# Mutations at the interface of a nanobody and a DUF5130 family protein

The target was a DUF5130 family protein from Actinomycetota.

Target sequence: MLAGDSLTTDDVERIEVTVARERARCGVDFSVYVGALEQGRDTALALHAELGEAADDAVLVAVDPGARSTEIVTGAKARRWVDDRACALAALAMISSLSGGDLVGGICHGLTTLGDQARHPQALHTDQP

Starting nanobody, numbered sequentially rather than by an antibody scheme: QVQLQESGGGLVQSGGSLRLSCAASRNIFIPNEMGWYRQAPGNQRELVASITSNGITDYVDSVKGRFTISRDIAENTVYLQMNSLNPEDTAVYYCKGTLRGSSVRVEYWGKGTQVTVSS

In silico complex, binder last:
């Protein structure tokens, strides 16, 4: 069960298009990692912190294809728009697609679910209280 | 499905040289950054050298001046020239590729190749 599911350049571009679309829809900065998560969530937290000054505004979606696991890390400011429930729903959506062997589809489904659950969509923003 | 394949390992006497190669399959364009890592028994895997697609290199201090990383863009291959080898260089050497987009980071690992340096 080694991670034999490698992404091609085309696959990365498909994910990039989805990230851009969801950012345009909801105003949230998504970042995606595909690779080993050797210490699970601790590895995902470290990857999120590597975003530096951007980390607080970012949501990291981390996927380990070999372990068939996902971690979603929300920055402190991003949690205003993407809460723990949104992350749980997205993780569930991703696990369903990953179980069917569709890595790219799973990642994109998770991103779309996060965008759907976000409370401050940039493209639909009209009035503020 | 993309894989990285290392070759060129083997047994060499102290003071000798080896050249490792890592080839990526033709379904991946060259990753933004390629690197060599090594792992001796009972130890953590450590970075040895890295190279970007535009040729910027970096090395861990213990190999500076002895090892040289290079890449052949046309052959989609990265090399590690290892000179003045000593027994402490004995390890499994792994190739790693990193593909970075603006919002996506993908990491690939090879299967590893054994390097053994005898006294």
């Amino acid at each position: 069960m080694l991670a034999g599911d490698s992404l091609t350049t085309d696959d990365v571009e498909r994910i990039e298009v989805t990230v851009a679309r969801e950012r345009a829809r909801c105003g949230v900065d998504f970042s995606v990692y595909v690779g080993a998560l050797e210490q699970g969530r601790d590895t995902a937290l470290a990857l999120h912190a590597e975003l530096g000054e951007a980390a607080d505004d970012a949501v990291l979606v981390a996927v380990d294809p070999g372990a068939r696991s996902t971690e979603i890390v929300t920055g402190a400011k991003a949690r205003r728009w993407v809460d723990d429930r949104a992350c749980a729903l997205a993780a569930l959506a991703m696990i369903s697609s990953l179980s069917g062997g569709d890595l790219v589809g799973g990642i994109c489904h998770g991103l779309t679910t996060l965008g759907d659950q976000a409370r401050h969509p940039q493209a639909l923003h009209t009035d503020q209280p | 499905q993309v894989q990285l394949q290392e070759s060129g390992g083997g047994l060499v006497q102290s003071g000798g040289s080896l050249r490792l190669s890592c080839a990526a399959s033709r379904n991946i364009f060259i990753p933004n950054e390629m690197g060599w890592y090594r792992q001796a028994p009972g130890n953590q895997r450590e970075l040895v050298a890295s190279i970007t697609s535009n040729g910027i290199t970096d090395y861990v201090d213990s190999v500076k001046g002895r090892f040289t990383i290079s890449r052949d863009i046309a052959e989609n291959t990265v090399y590690l020239q290892m000179n003045s080898l000593n027994p402490e260089d004995t390890a499994v050497y792994y190739c790693k590729g990193t593909l970075r987009g603006s919002s996506v980071r993908v990491e690939y690992w090879g299967k590893g190749t054994q390097v053994t340096v005898s006294s």

All structures, and all judgments of whether a mutation strengthened, weakened or preserved binding, came from computation rather than measurement.

## The CDR3 strand and the loop before it

Binding was first evaluated for R105G, which was predicted to impair it. The nanobody's arginine had rested against target Y33 and formed a salt bridge with target E50. Glycine kept the backbone hydrogen bonds to the target strand at V32 and V34 but lost both side-chain contacts, and binder V104 lost its backbone hydrogen bond to target E16. Glycine's flexibility may also have loosened the paired strand. The starting design remained the incumbent, the best design so far.

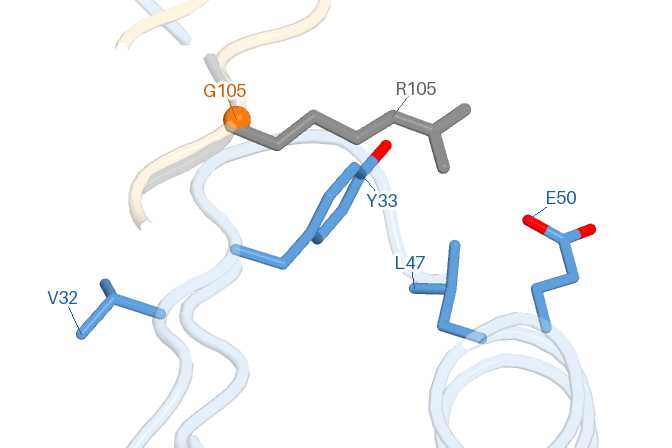
R105G near target Y33 and E50, with the old side chain in gray, the new in orange and target residues in blue. Here and below, any dashes link polar atoms that lie close in one sampled model; only those that persist from model to model count as bonds in the text.

With S102G/S103L/V104G, the target was expected to be held far more weakly. Both original serines had hydrogen-bonded to target E16, while binder V104 had nestled among target V12, I15, E16 and V32. The mutant could not be placed reliably and was discarded. Removal of the hydrophobic valine was a plausible cause, although its effect was not isolated.

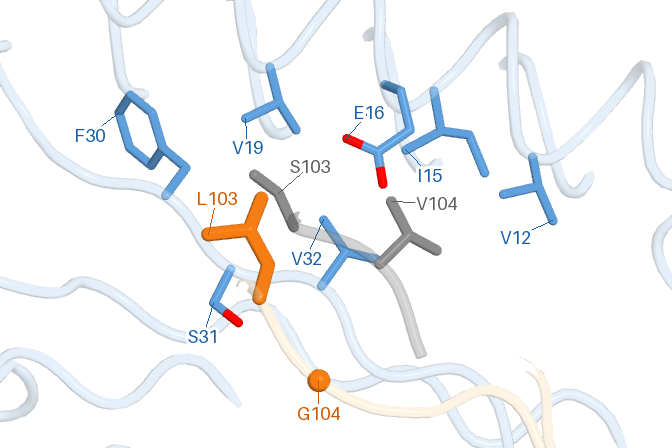
S103L and V104G, overlaid on the earlier pose, near target V12, I15, E16 and V19.

Relative to the incumbent, L99Y/S102Y/R105T was predicted to favor complex formation. Tyrosine 99 lay against target V12, as leucine had, and tyrosine 102 kept only the backbone hydrogen bond to target E16. Threonine, a residue well suited to strands, preserved the pairing and the contact with target Y33 without the salt bridge. No new contact explained the gain. This mutant became the incumbent.

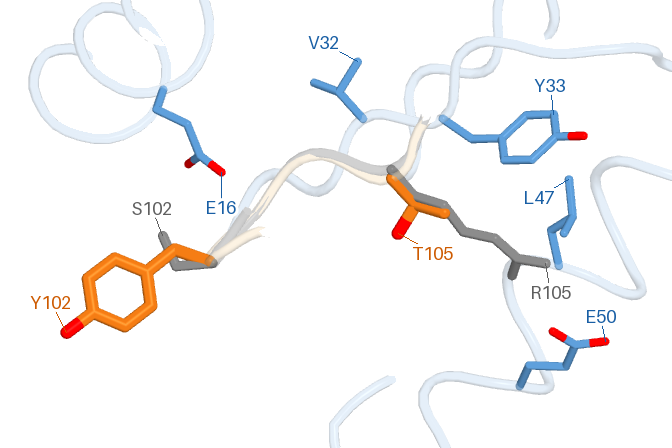
R105T and S102Y near target E16, Y33 and E50.

Y99F/V106A/E107L greatly hurt modelled binding. Phenylalanine scarcely reached target V12, and alanine gave up nearly all of the valine's packing against target L7 and V34. Leucine 107 still leaned on target Y33 but could not hydrogen-bond to it as glutamate had. Any of these losses could have contributed, and the incumbent stood.

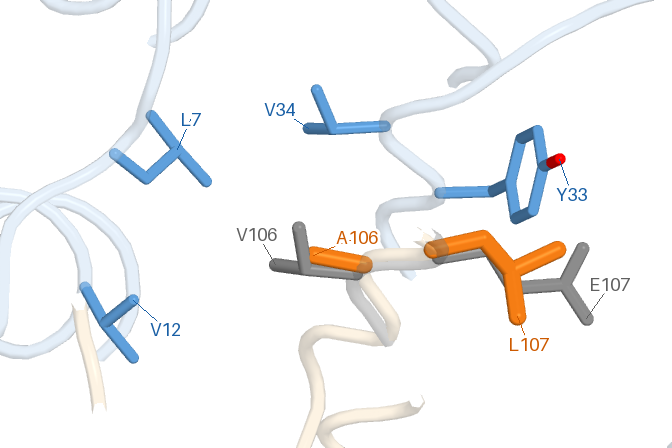
E107L and V106A near target L7, Y33 and V34.

Had Y99M/V104W/E107V been adopted, the predicted hold on the target would have been far weaker. The replaced residues had contacted the target helix at V12, I15 and E16 and its strand at Y33 and V34, whereas the mutant yielded no dependable arrangement. Tryptophan may have been too bulky for the space that valine occupied.

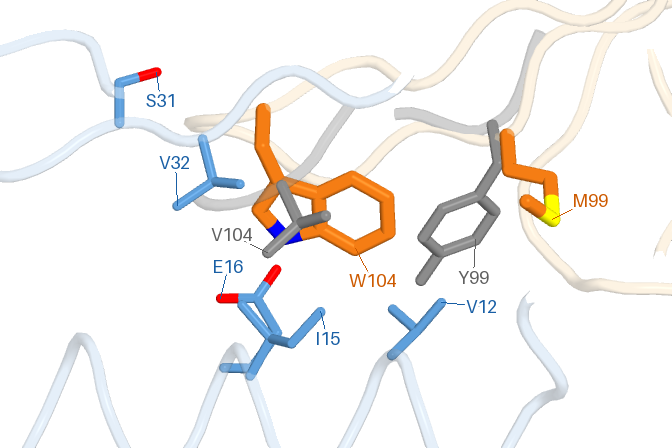
V104W and Y99M, overlaid on the earlier pose, near target V12, I15 and E16.

Y102R/T105F/V106L seemed to leave computed complex formation about where it stood. Arginine retained the backbone hydrogen bond to target E16, phenylalanine retained the strand pairing and contact with target Y33, and leucine met target L7 and V34 as valine had. The conserved contacts were consistent with the outcome, and the incumbent was kept.

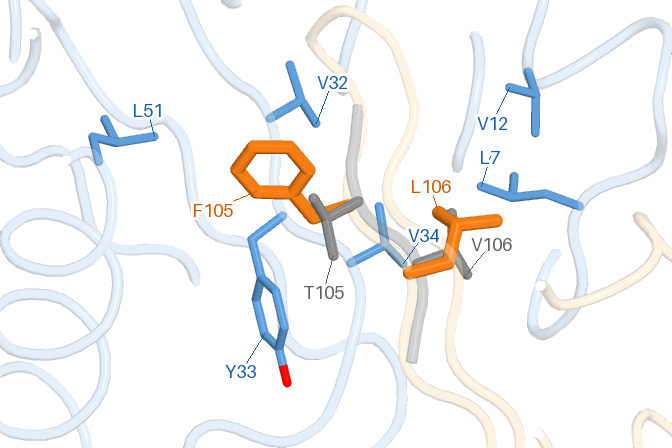
T105F and V106L near target L7, Y33 and V34.

## CDR1 and CDR3 around the target helix

Evaluation of F29Y/Y102R/T105S predicted improved binding. In CDR1, tyrosine kept the phenylalanine's packing against target T9 and V12 and also reached target E13, forming a hydrogen bond of the kind its hydroxyl allows. Binder positions 102 and 105 retained their backbone bonds, although serine no longer packed against target Y33. Elsewhere, binder N27 gained contact with target T8 and binder E107 bonded to the backbone of target A36, while binder V106 lost target V34. No single mutation could be credited, and all three entered the new incumbent.

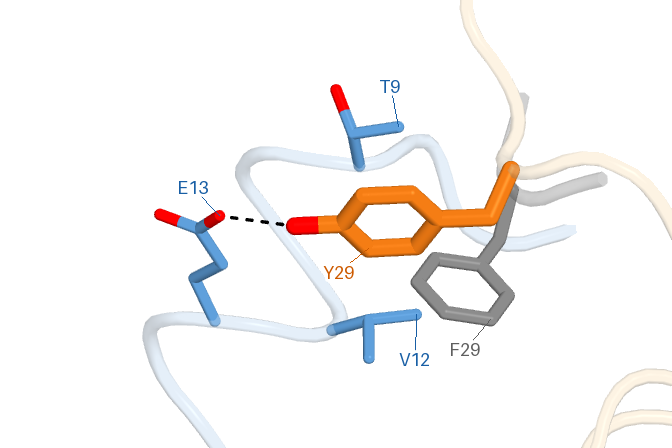
F29Y near target T9, V12 and E13, with the previous binder overlaid on the new pose.

Adopting S103E was expected to weaken the hold on the target. Glutamate kept the contacts with target V19 and V32 and added a salt bridge to target R23, but the backbones of binder residues 102, 103 and 104 all lost their hydrogen bonds to target E16. Repulsion between the two carboxylates may have displaced that target side chain, at a cost the salt bridge did not repay. Serine was retained.

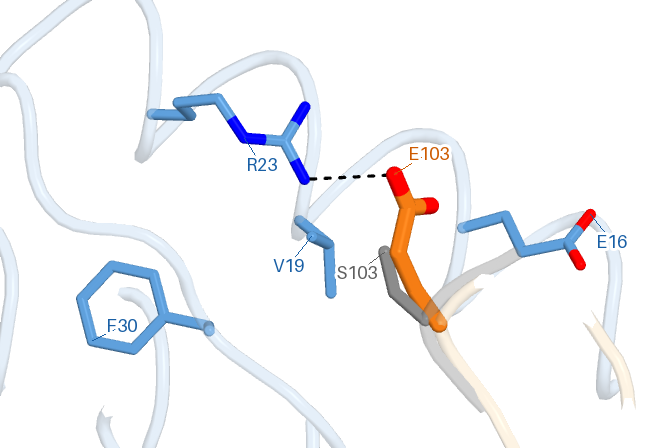
S103E near target E16, V19 and R23.

Compared with the incumbent, R100S/V104S/S105G was computed to disfavor complex formation strongly. Binder R100 had only grazed target E50, whereas V104 had packed against the target helix and S105 had paired with its strand. No trustworthy pose emerged, and the mutant was set aside. A polar residue at a hydrophobic site and a flexible glycine in the strand were both plausible causes.

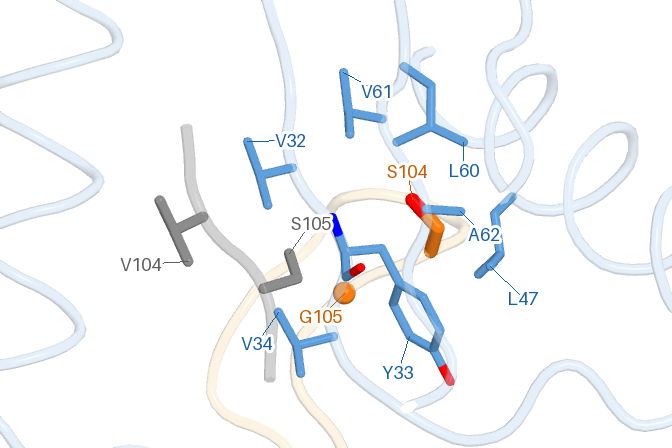
V104S and S105G, overlaid on the earlier pose, near target V32, Y33 and V34.

N27L/R100K/V106L sharply reduced predicted binding and was dropped. Asparagine 27 had touched target T8 and shared a backbone hydrogen bond with target T9, but leucine made no lasting contact. Binder Y29 also lost target E13, and binder Y108 lost its bond to the backbone of target L7. Lysine 100 stayed peripheral, and leucine 106 reached target V34 as well as L7. Because V106L had earlier appeared in a neutral mutant, disruption of CDR1 seemed the likelier explanation.

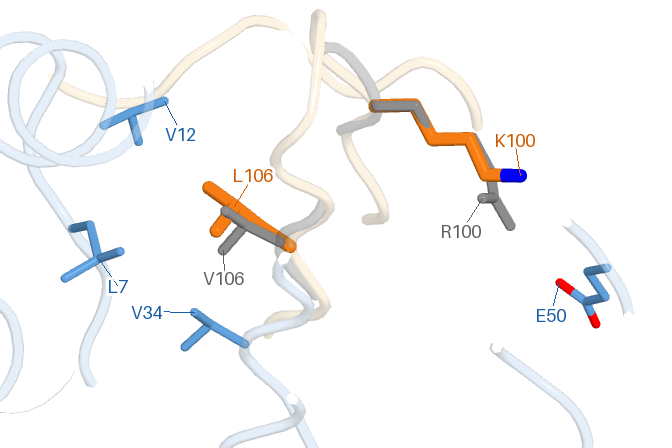
V106L and R100K near target L7, V34 and E50.

With Y29N/G101R/S103N in place, the target was predicted to be held much more loosely. Asparagine 29 contacted target T9 but lacked the tyrosine's reach to target V12 and E13, while position 101 remained marginal. Asparagine 103 bonded to the backbone of target F30, yet binder residues 102 to 104 again lost their backbone bonds to target E16. The parallel with S103E suggested that this loop needed a small residue at 103. The incumbent was unchanged.

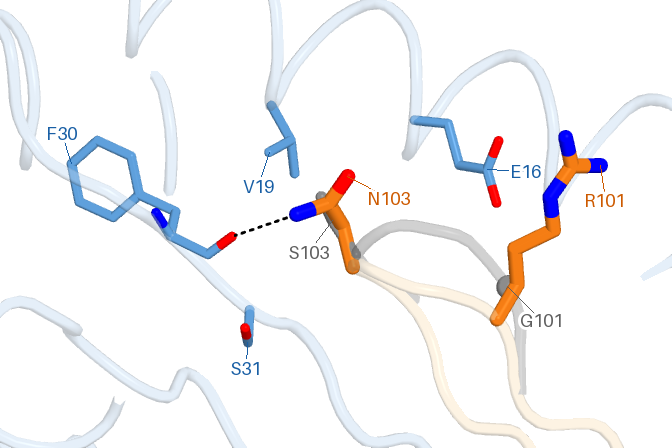
S103N and G101R near target E16, V19 and F30.

## The target's N-terminal segment and adjoining helix

Relative to the incumbent, V106I appeared in the prediction to disfavor complex formation severely. Valine had packed against target L7, and isoleucine added target V34, while binder Y29 lost its packing against target E13. These contacts did not explain so large a penalty. The bulkier β-branched side chain may have fitted awkwardly, and valine was kept.

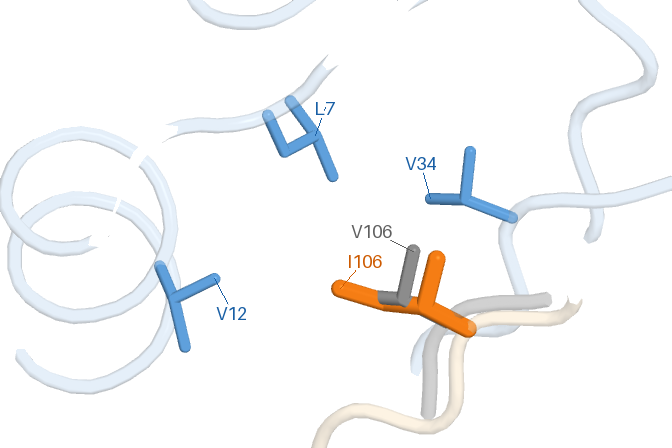
V106I near target L7, V12 and V34.

Binding was next evaluated for Y29P, which was predicted to help. Proline kept contact with target T9 but surrendered the tyrosine's interactions with target V12 and E13, and binder N27 stopped packing against target T8. In exchange, the backbone of binder I28 bonded to target T9, while framework residues Q3 and K111 engaged target S6 and A3, respectively. Proline restricts backbone motion and may have shaped CDR1 to sit better along the target's N-terminal segment. This mutant became the incumbent.

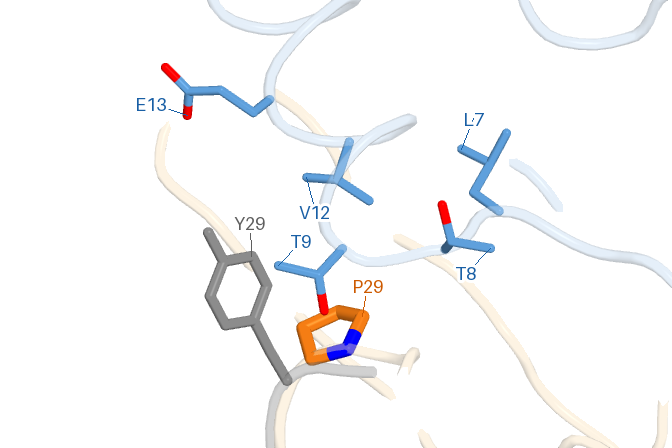
Y29P near target T8, T9, V12 and E13.

Had I28F/G101S/R102Y been accepted, a weaker hold on the target would have been expected. Phenylalanine traded a backbone bond to target T9 for packing against target S6, L7 and T8, and binder Q3 lost its bond to target S6. The incumbent's R102 had engaged target E16 through a salt bridge, packing and a backbone bond, none of which tyrosine maintained. Binder S101 and Y99 gained hydrogen bonds to that glutamate, but the backbones of S103 and V104 lost theirs, apparently a poor exchange.

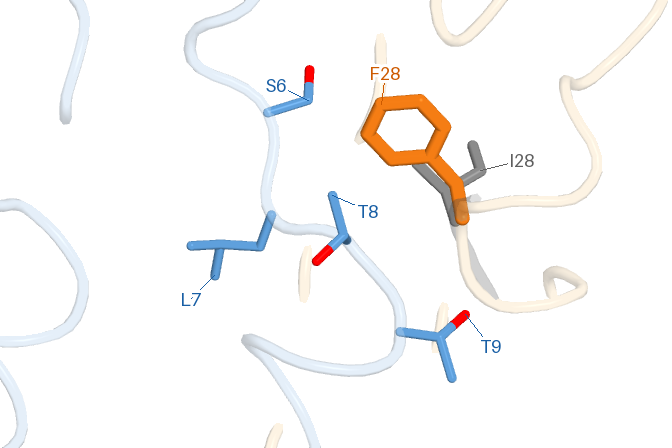
I28F near target S6, L7, T8 and T9.

Against the incumbent, R102K/V104Q/S105N was modelled as strongly disfavoring complex formation. The nanobody took a different pose, in which lysine 102 met target G4 and D5 instead of E16. Glutamine 104 left the helix and merely brushed target S6, and asparagine 105 lost the strand pairing. Loss of the hydrophobic valine was again a likely contributor, and the mutant was rejected.

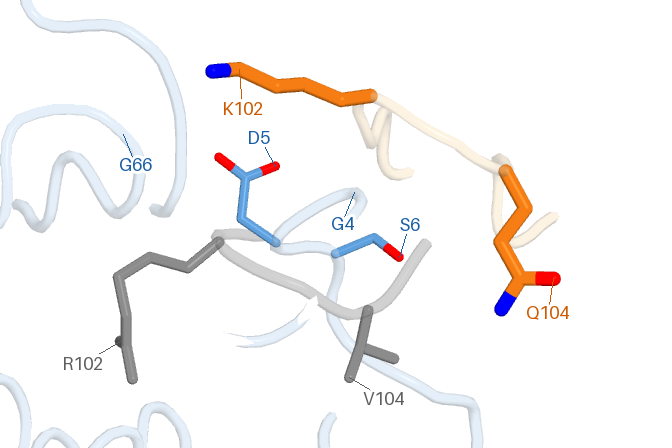
V104Q and R102K near target G4, D5 and S6, with the previous binder overlaid on the new pose.

## The interface as a whole

The best design was the incumbent established by Y29P. It differed from the starting nanobody by F29P/L99Y/S102R/R105S and was predicted to bind far better, through a confidently modelled interface.

Final sequence: QVQLQESGGGLVQSGGSLRLSCAASRNIPIPNEMGWYRQAPGNQRELVASITSNGITDYVDSVKGRFTISRDIAENTVYLQMNSLNPEDTAVYYCKGTYRGRSVSVEYWGKGTQVTVSS

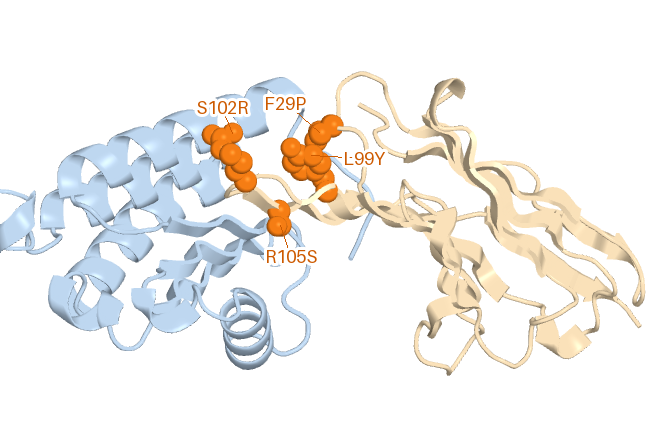
The final complex, with the target in pale blue, the binder in pale orange and side chains that differ from the start as orange spheres.

The predictions favored a CDR3 whose backbone paired with target V32 and V34 through positions 103, 105 and 107. Position 105 accommodated several side chains but fared worse with glycine, and glutamate at 107 supplied hydrogen bonds to target Y33 and A36. Between these positions, valines at 104 and 106 met the hydrophobic surface formed by target L7, V12 and I15. Every mutant that replaced V104 fared far worse, although each carried other mutations, and at 106 isoleucine alone was costly.

Around target E16, the predictions favored a small serine at binder position 103 and intact backbone bonds from residues 102 to 104, with arginine at 102 offering a complementary charge. In CDR1 they favored proline at 29, with N27 and I28 bonded to target T9. They argued against larger or acidic residues at 103, and against added side-chain contacts that came at the expense of the backbone bonds to target T9 and E16.